# Side-chain replacements in a nanobody against a PRC-barrel protein

The nanobody covered a patch of loops, strands and helix on a PRC-barrel domain-containing protein from Actinocatenispora. This surface mixed hydrophobic side chains with acidic and basic ones, including a loop bearing a pair of arginines and a phenylalanine. All structures were computer models, and every binding outcome was predicted from them rather than measured.

Target sequence: MTNSTSTNSTDPSQWLGQNVLLSGGDKIGKLVDIYYDAETDTAVFLCVKPRRFSSTQLLVPAGKVHSAPNGLTADWSDEDMKQAPITKPGVSLSADAEQRAFHHYGMSYTPPSTDNGRRLIRH

Starting nanobody: QVQLQESGGGLVQAGGSLRLSCAASGNTYGLYLMGWYRQAPGKEREFVAAILWPGDTDYADSVKGRFTISRDNAKNTVYLQMNSLKPEDTAVYYCASGSEDYWGQGTQVTVSS

Structure prediction before any mutation:
Amino acid sequence: MTNSTSTNSTDPSQWLGQNVLLSGGDKIGKLVDIYYDAETDTAVFLCVKPRRFSSTQLLVPAGKVHSAPNGLTADWSDEDMKQAPITKPGVSLSADAEQRAFHHYGMSYTPPSTDNGRRLIRH
Amino acid sequence: QVQLQESGGGLVQAGGSLRLSCAASGNTYGLYLMGWYRQAPGKEREFVAAILWPGDTDYADSVKGRFTISRDNAKNTVYLQMNSLKPEDTAVYYCASGSEDYWGQGTQVTVSS
């Protein structure tokens, strides 16, 4: 019997508080929150807080981040980084901000069927 | 490695303005997140303002509406425009990378009443 999917392997909520680094070892910040798909409840963007920015959170696609011995490593290119979408603590992204974030990372955006018109939620 | 050098400090009367500059060099991440901090005598160094490469900004509550951080990415220079200065803004102002491992030498700002 296997239960590997229930222990630390792919659940980004268990990564909260960990450092997020580039593949070269430079620290981007700490994982402080997660935007989930409101319809599927899967993680879409990780919210990474740079040091000393009181309310800036960088959006990094969950699919670009993986666990490594020294913390979390993001496959975050210079192009990804230079125009990275941002958010603030406790903020729901506007529909336009969601679309811009998906577009920035080349991710497909489907208009949501949610009551408030938003595809992303925080827990 | 990041190298930082501040300039533009001085003596100014309350209500006046100053513009600080920070000449920077370094790798992409080292220049991506830049900030201004300040330290008055006998106090801890405190955050003032920060800017991301694309131009997104954040500010300490005490300076919102009075200070504006900006950057010229072609010149690798970050600016702090300080308006409506108050005596409590008197401090040494430091430019720092987002990692805070790299700091300039500081520039003195003195606001007289």

Residues are numbered sequentially along each chain, without an antibody numbering scheme. Initially, the binder's CDR1 lay against target Leu22, Ile28 and Met81, CDR2 reached target Phe53 and Lys82, and Glu100 of CDR3 formed salt bridges with target Arg51 and Arg52. Each variant was compared with the current lead, the best design up to that point.

## Around the target's Phe53 loop

D58E lengthened a CDR2 aspartate that hydrogen-bonded to target Ser55. Predicted affinity was higher, and the variant became the current lead. Binder Glu58 packed against target Phe53 and hydrogen-bonded to Ser54, while binder Tyr32 and Leu52 gained contacts with target Leu58 and Pro50, respectively. The extra methylene probably improved the fit along the loop while preserving the negative charge.

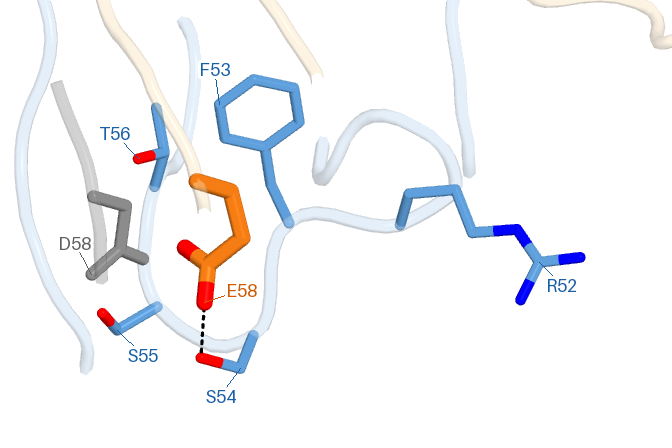
D58E beside target Phe53, Ser54 and Ser55, with the old side chain gray, the new one orange and target residues blue. Dashes in these pictures mark polar contacts in a single prediction; the text goes by what most predictions agree on, which may be fewer bonds.

L33D put an acid in place of a CDR1 leucine that rested against target Arg51 and Phe53. Predicted affinity fell sharply, and the binder could not be placed reliably on the target. Despite the nearby arginine, this position probably needed a hydrophobic side chain, since burying a carboxylate against an aromatic ring is costly.

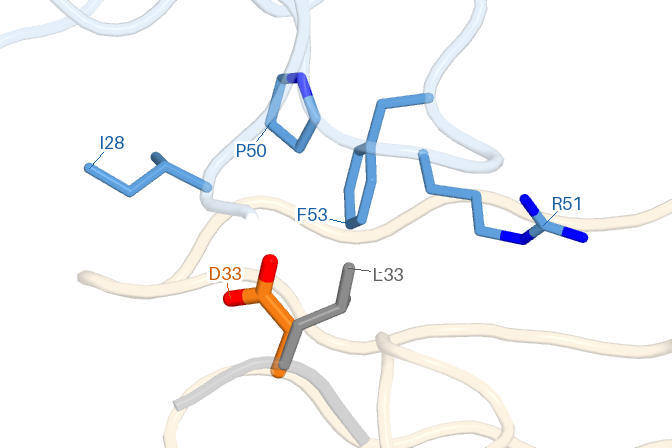
L33D, overlaid on the earlier pose, with target Pro50, Arg51 and Phe53.

E58N shortened and neutralized the binder glutamate that touched target Phe53 and Ser54. The variant had lower predicted affinity. Asparagine hydrogen-bonded to target Ser55 instead, the binder shifted, and framework Tyr37 and Phe47 traded their contacts with target Arg52 for Phe53. Reduced reach, loss of charge near a basic loop, or both could have contributed.

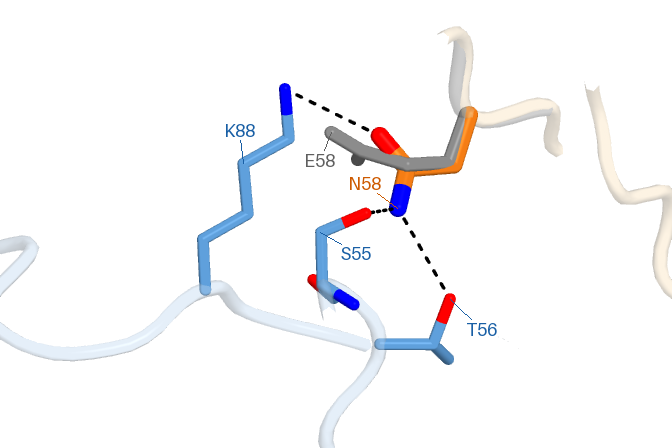
E58N near target Ser55 and Thr56, with the old binder overlaid on the new pose.

## CDR1, CDR2 and the face around target Met81

N27D added a negative charge to CDR1, at an asparagine with no consistent target contact. Predicted affinity was essentially unchanged, and the replacement was not kept. Aspartate also stayed clear of the target, suggesting that this position lay outside the working interface.

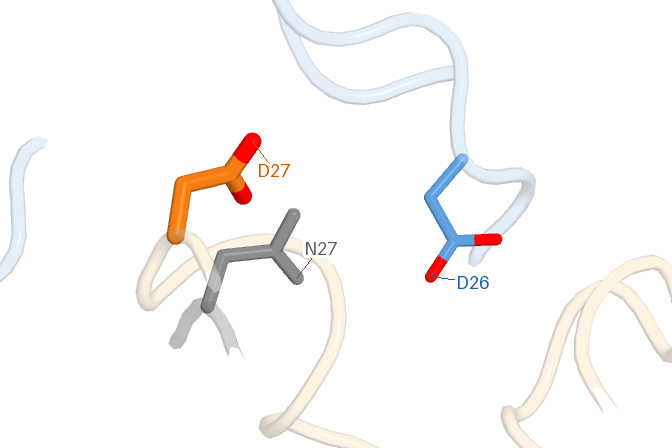
N27D with target Asp26.

T28I replaced the next CDR1 residue, a threonine that made no stable target contact in the current lead. Predicted affinity was much higher, and this variant took over as the current lead. Binder Ile28 lay against Asp78, Met81 and Lys82 of the target helix. Binder Tyr29 gained a hydrogen bond to target Asp78, and binder Tyr32 gained one to the target Met81 backbone. The larger nonpolar side chain probably seated CDR1 by covering the methionine and the aliphatic parts of its charged neighbors.

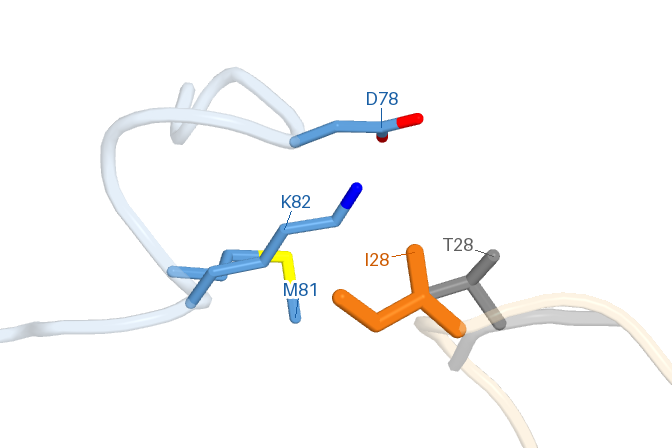
T28I with target Asp78, Met81 and Lys82.

D56R reversed the charge of a CDR2 aspartate that only grazed target Phe53 and Ile86. The result was a much lower predicted affinity. Arginine packed against target Phe53 and Thr56, but binder Ile28 and Tyr32 lost, respectively, their packing and hydrogen bond with target Met81. A long cation may have been poorly suited to this basic region, with effects that spread to CDR1.

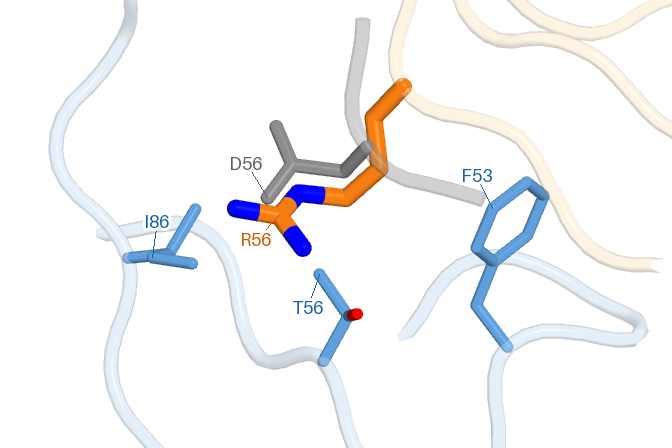
D56R with target Phe53, Thr56 and Ile86.

Y32I removed a CDR1 tyrosine that contacted target Ile28, Trp76 and Met81 and hydrogen-bonded to the Met81 backbone. Predicted affinity dropped steeply. Isoleucine touched target Leu58, Trp76 and Met81, but neither reached target Ile28 nor replaced the hydrogen bond, and binder Tyr29 lost its hydrogen bonds too. Hydrophobicity alone was apparently insufficient where the broad aromatic ring had sat.

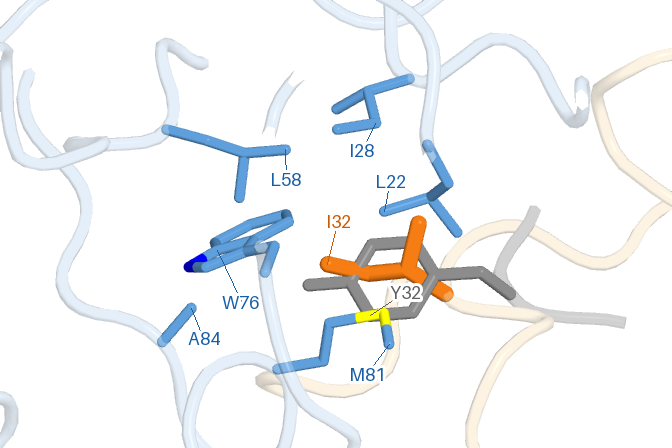
Y32I among target Ile28, Leu58, Trp76 and Met81.

L52N introduced a polar amide at a CDR2 leucine that lay against target Pro50 and Phe53. Here predicted affinity was far lower. The binder moved, leaving asparagine only brushing target Ile86, and binder Tyr32 lost contact with target Trp76. The amide was probably a poor partner for the nonpolar proline and phenylalanine rings.

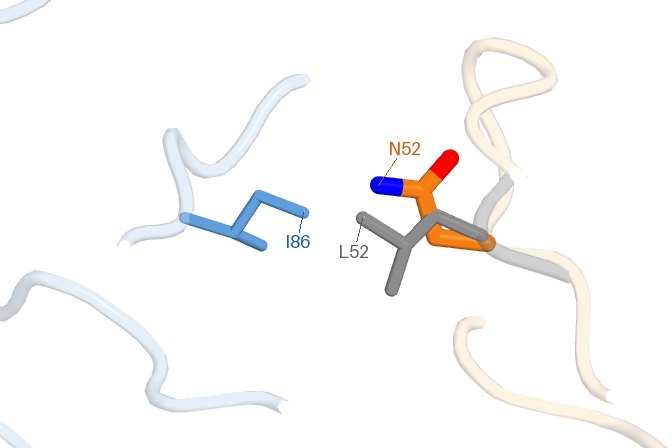
L52N near target Ile86, with the old binder overlaid on the new pose.

Y29L replaced a CDR1 tyrosine that packed against target Leu22, Ser23 and Met81 and hydrogen-bonded to Asp78 and the Trp76 backbone. Predicted affinity declined. Leucine retained only the contact with target Met81, and binder Tyr32 lost its hydrogen bond to that residue. Shorter reach toward target Leu22 may have mattered, as may the missing hydroxyl.

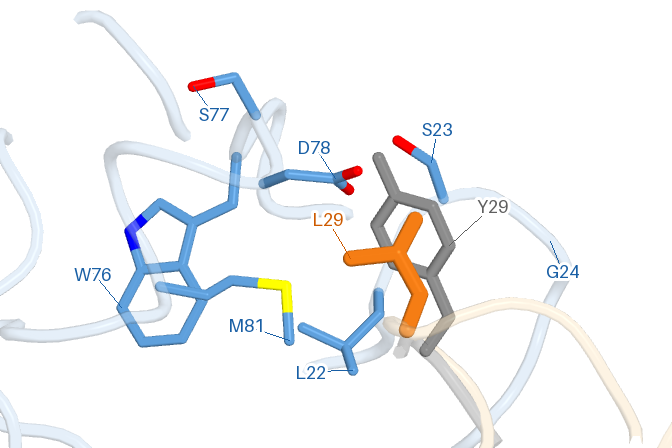
Y29L with target Leu22, Ser23, Trp76, Asp78 and Met81.

L52W enlarged the binder leucine that contacted target Pro50 and Phe53. A large decrease in predicted affinity followed. Tryptophan lay against target Leu58 and Ile86 in a displaced complex, and binder Tyr32 lost its contact with target Trp76 and its hydrogen bond to Met81. The indole seemed too bulky for the space leucine had occupied.

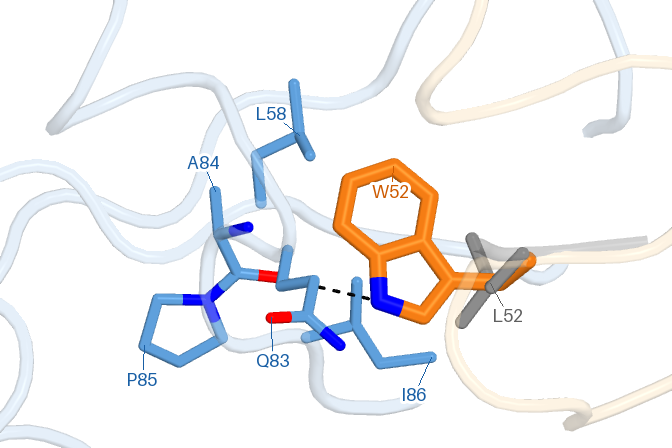
L52W with target Leu58 and Ile86, the old binder overlaid on the new pose.

## Across the three CDRs

Y29M+P54G+D101R altered all three binder loops. Binder Tyr29 had packed against target Leu22, Ser23 and Met81 and hydrogen-bonded to Trp76 and Asp78. Binder Pro54 had touched target Lys82, and binder Asp101 had lacked a regular partner. Predicted affinity rose, and all three replacements were carried forward in the current lead.

Binder Met29 kept contact with target Leu22, Gly54 only skimmed target Lys82, and Arg101 formed a salt bridge with target Asp26. Binder Tyr32 lost its hydrogen bond but regained contact with target Leu58, and binder Asp56 hydrogen-bonded to target Thr56. The new charge pair was a plausible contributor, but no replacement was tested alone. The hydrogen bonds of both tyrosines were evidently dispensable in this combination.

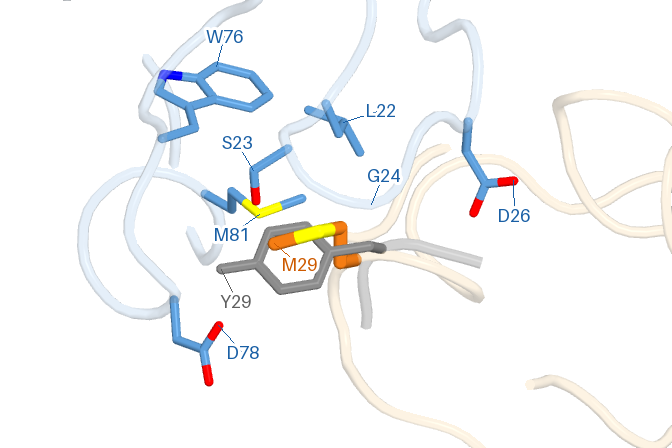
Y29M with target Leu22, Ser23, Trp76, Asp78 and Met81.

I51W placed a large aromatic residue in CDR2, where isoleucine had only marginal contact with target Phe53. Predicted affinity was much lower. Tryptophan had similarly little contact, yet binder Ile28 came away from target Asp78 and Met81. Local contacts did not explain the loss. This position usually points into the nanobody core, so the added bulk may have disturbed the binder's own loops.

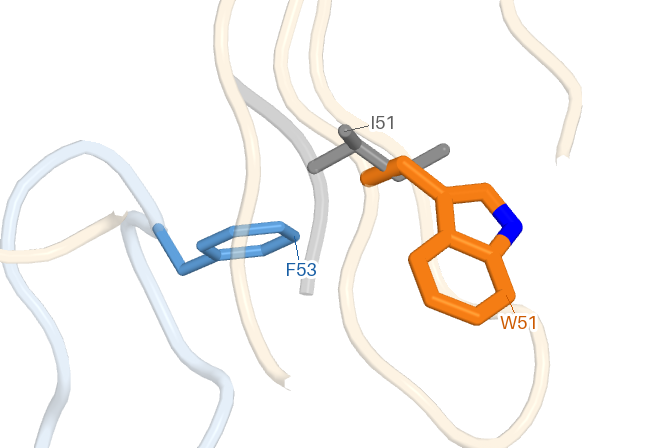
I51W with target Phe53.

A50L enlarged a CDR2 alanine that sat against target Phe53. This variant's predicted affinity was far below that of the current lead. The binder shifted, leucine merely brushed target Arg51 and Ser54, and binder Leu52 lost both target Pro50 and Phe53. Alanine's small size had probably left room for the phenylalanine ring.

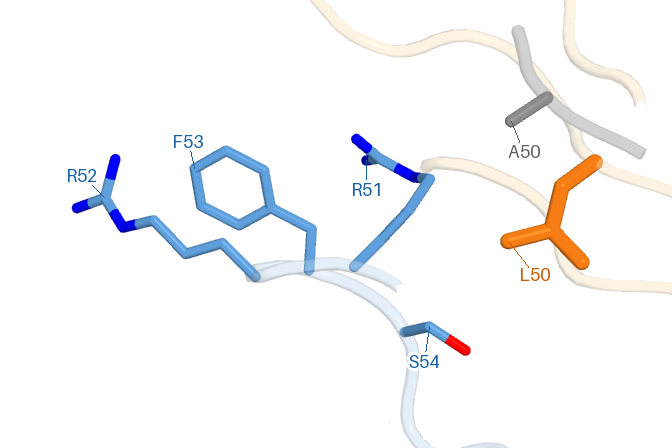
A50L with target Arg51, Arg52, Phe53 and Ser54.

Y102P replaced a CDR3 tyrosine that lightly touched target Asp26. Predicted affinity was lower. Proline made no lasting target contact, and the salt bridge from binder Arg101 to target Asp26 disappeared. Proline's restricted backbone may have misdirected the adjacent arginine, which would be consistent with a useful role for that charge pair.

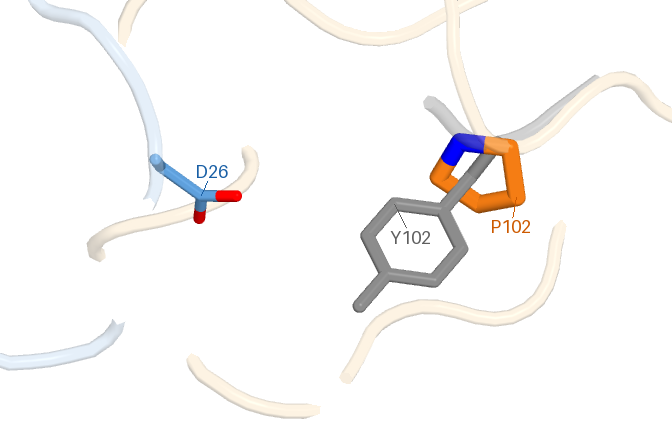
Y102P with target Asp26.

## CDR2 beside target Pro50 and Phe53

L52I moved the branch point of the binder side chain that lay against target Pro50 and Phe53. Predicted affinity stayed about level, and the current lead kept leucine. Isoleucine held target Phe53 but not Pro50, while binder Tyr32 recovered its hydrogen bond to the target Met81 backbone. A medium-sized aliphatic residue touching the phenylalanine appeared sufficient.

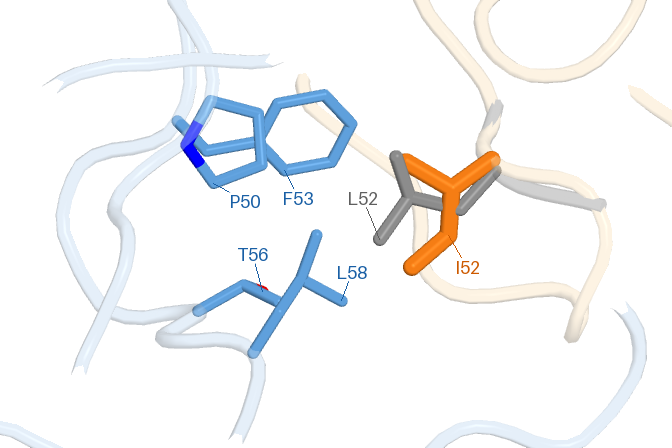
L52I with target Pro50, Phe53, Thr56 and Leu58.

L52Y substituted a phenol ring for the same leucine, again next to target Pro50 and Phe53. Predicted affinity fell greatly, and modeling gave no dependable binding orientation. Together with the asparagine, tryptophan and isoleucine variants, this suggested that the site selected for both nonpolar character and limited size.

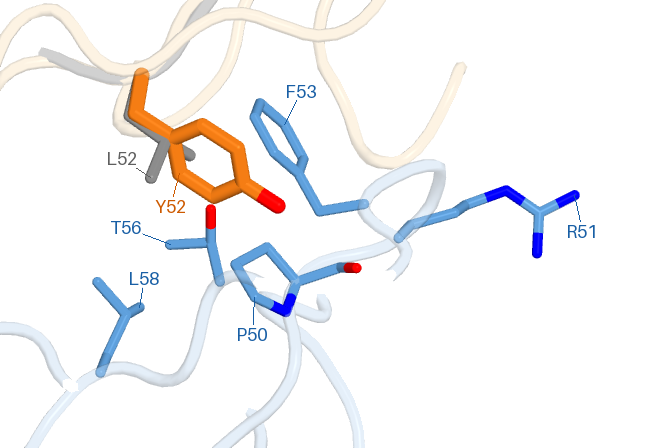
L52Y, overlaid on the earlier pose, with target Pro50 and Phe53.

E58N was then tested in the newer background, where binder Glu58 packed against target Phe53 without its earlier hydrogen bond. Predicted affinity was again lower. Asparagine kept the Phe53 contact and hydrogen-bonded to the target Arg52 backbone, although binder Tyr32 lost target Leu58. Touching the ring was therefore not enough. Since glutamate had also outperformed aspartate, its combination of length and charge may have mattered.

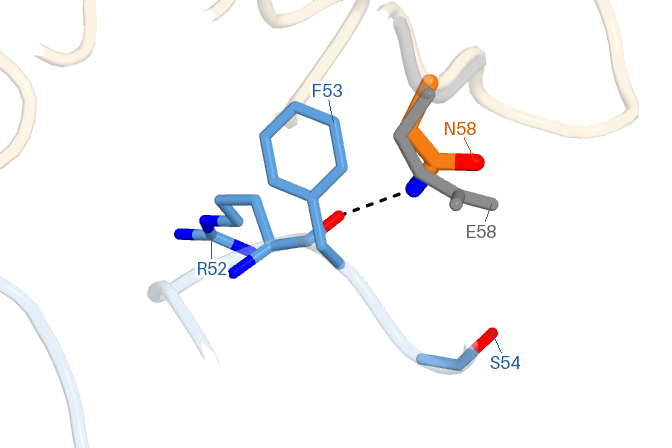
E58N with target Arg52, Phe53 and Ser54.

E58W set an indole in place of that glutamate beside target Phe53. Predicted affinity was much lower, and no trustworthy complex emerged. The rigid, uncharged bulk probably crowded the loop, although there were no reliable contacts to confirm this.

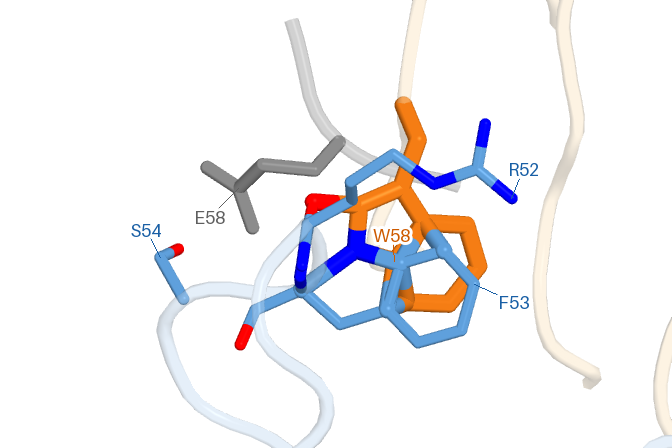
E58W with target Arg52, Phe53 and Ser54.

## The resulting interface

The best design overall carried T28I+Y29M+P54G+D58E+D101R. Its predicted affinity was much higher than that of the starting nanobody, and its interface was modeled with confidence.

Final nanobody: QVQLQESGGGLVQAGGSLRLSCAASGNIMGLYLMGWYRQAPGKEREFVAAILWGGDTEYADSVKGRFTISRDNAKNTVYLQMNSLKPEDTAVYYCASGSERYWGQGTQVTVSS

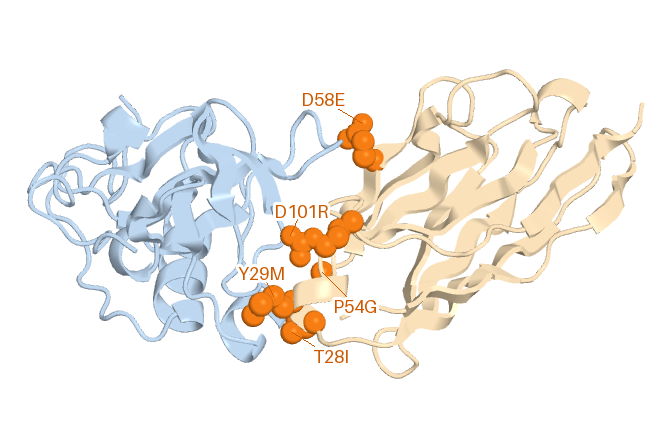
The whole final complex, with the target pale blue, the binder pale orange and side chains that differ from the start as orange spheres.

The predictions favored a binder that engaged two hydrophobic areas of the target. Around target Met81, they favored a nonpolar isoleucine at binder position 28 and an aromatic tyrosine at 32, which also covered target Ile28, Leu58 and Trp76. Binder position 29 reached target Leu22 as tyrosine or methionine, the latter tested only in combination. Around target Phe53, they favored leucine at binder position 33, a small alanine at 50, leucine or isoleucine at 52, and glutamate at 58.

Complementary charges bordered these areas. Binder Glu100 paired with target Arg51 and Arg52, and binder Arg101 with target Asp26, although neither position was varied alone. The predictions disfavored an acid at binder position 33, arginine at 56, asparagine at 52 or 58, shorter aliphatic substitutes for the tyrosines at 29 and 32, and proline at 102. Above all, they argued against bulky side chains in CDR2, at positions 50, 51, 52 and 58, where the target's Phe53 loop appeared to need room.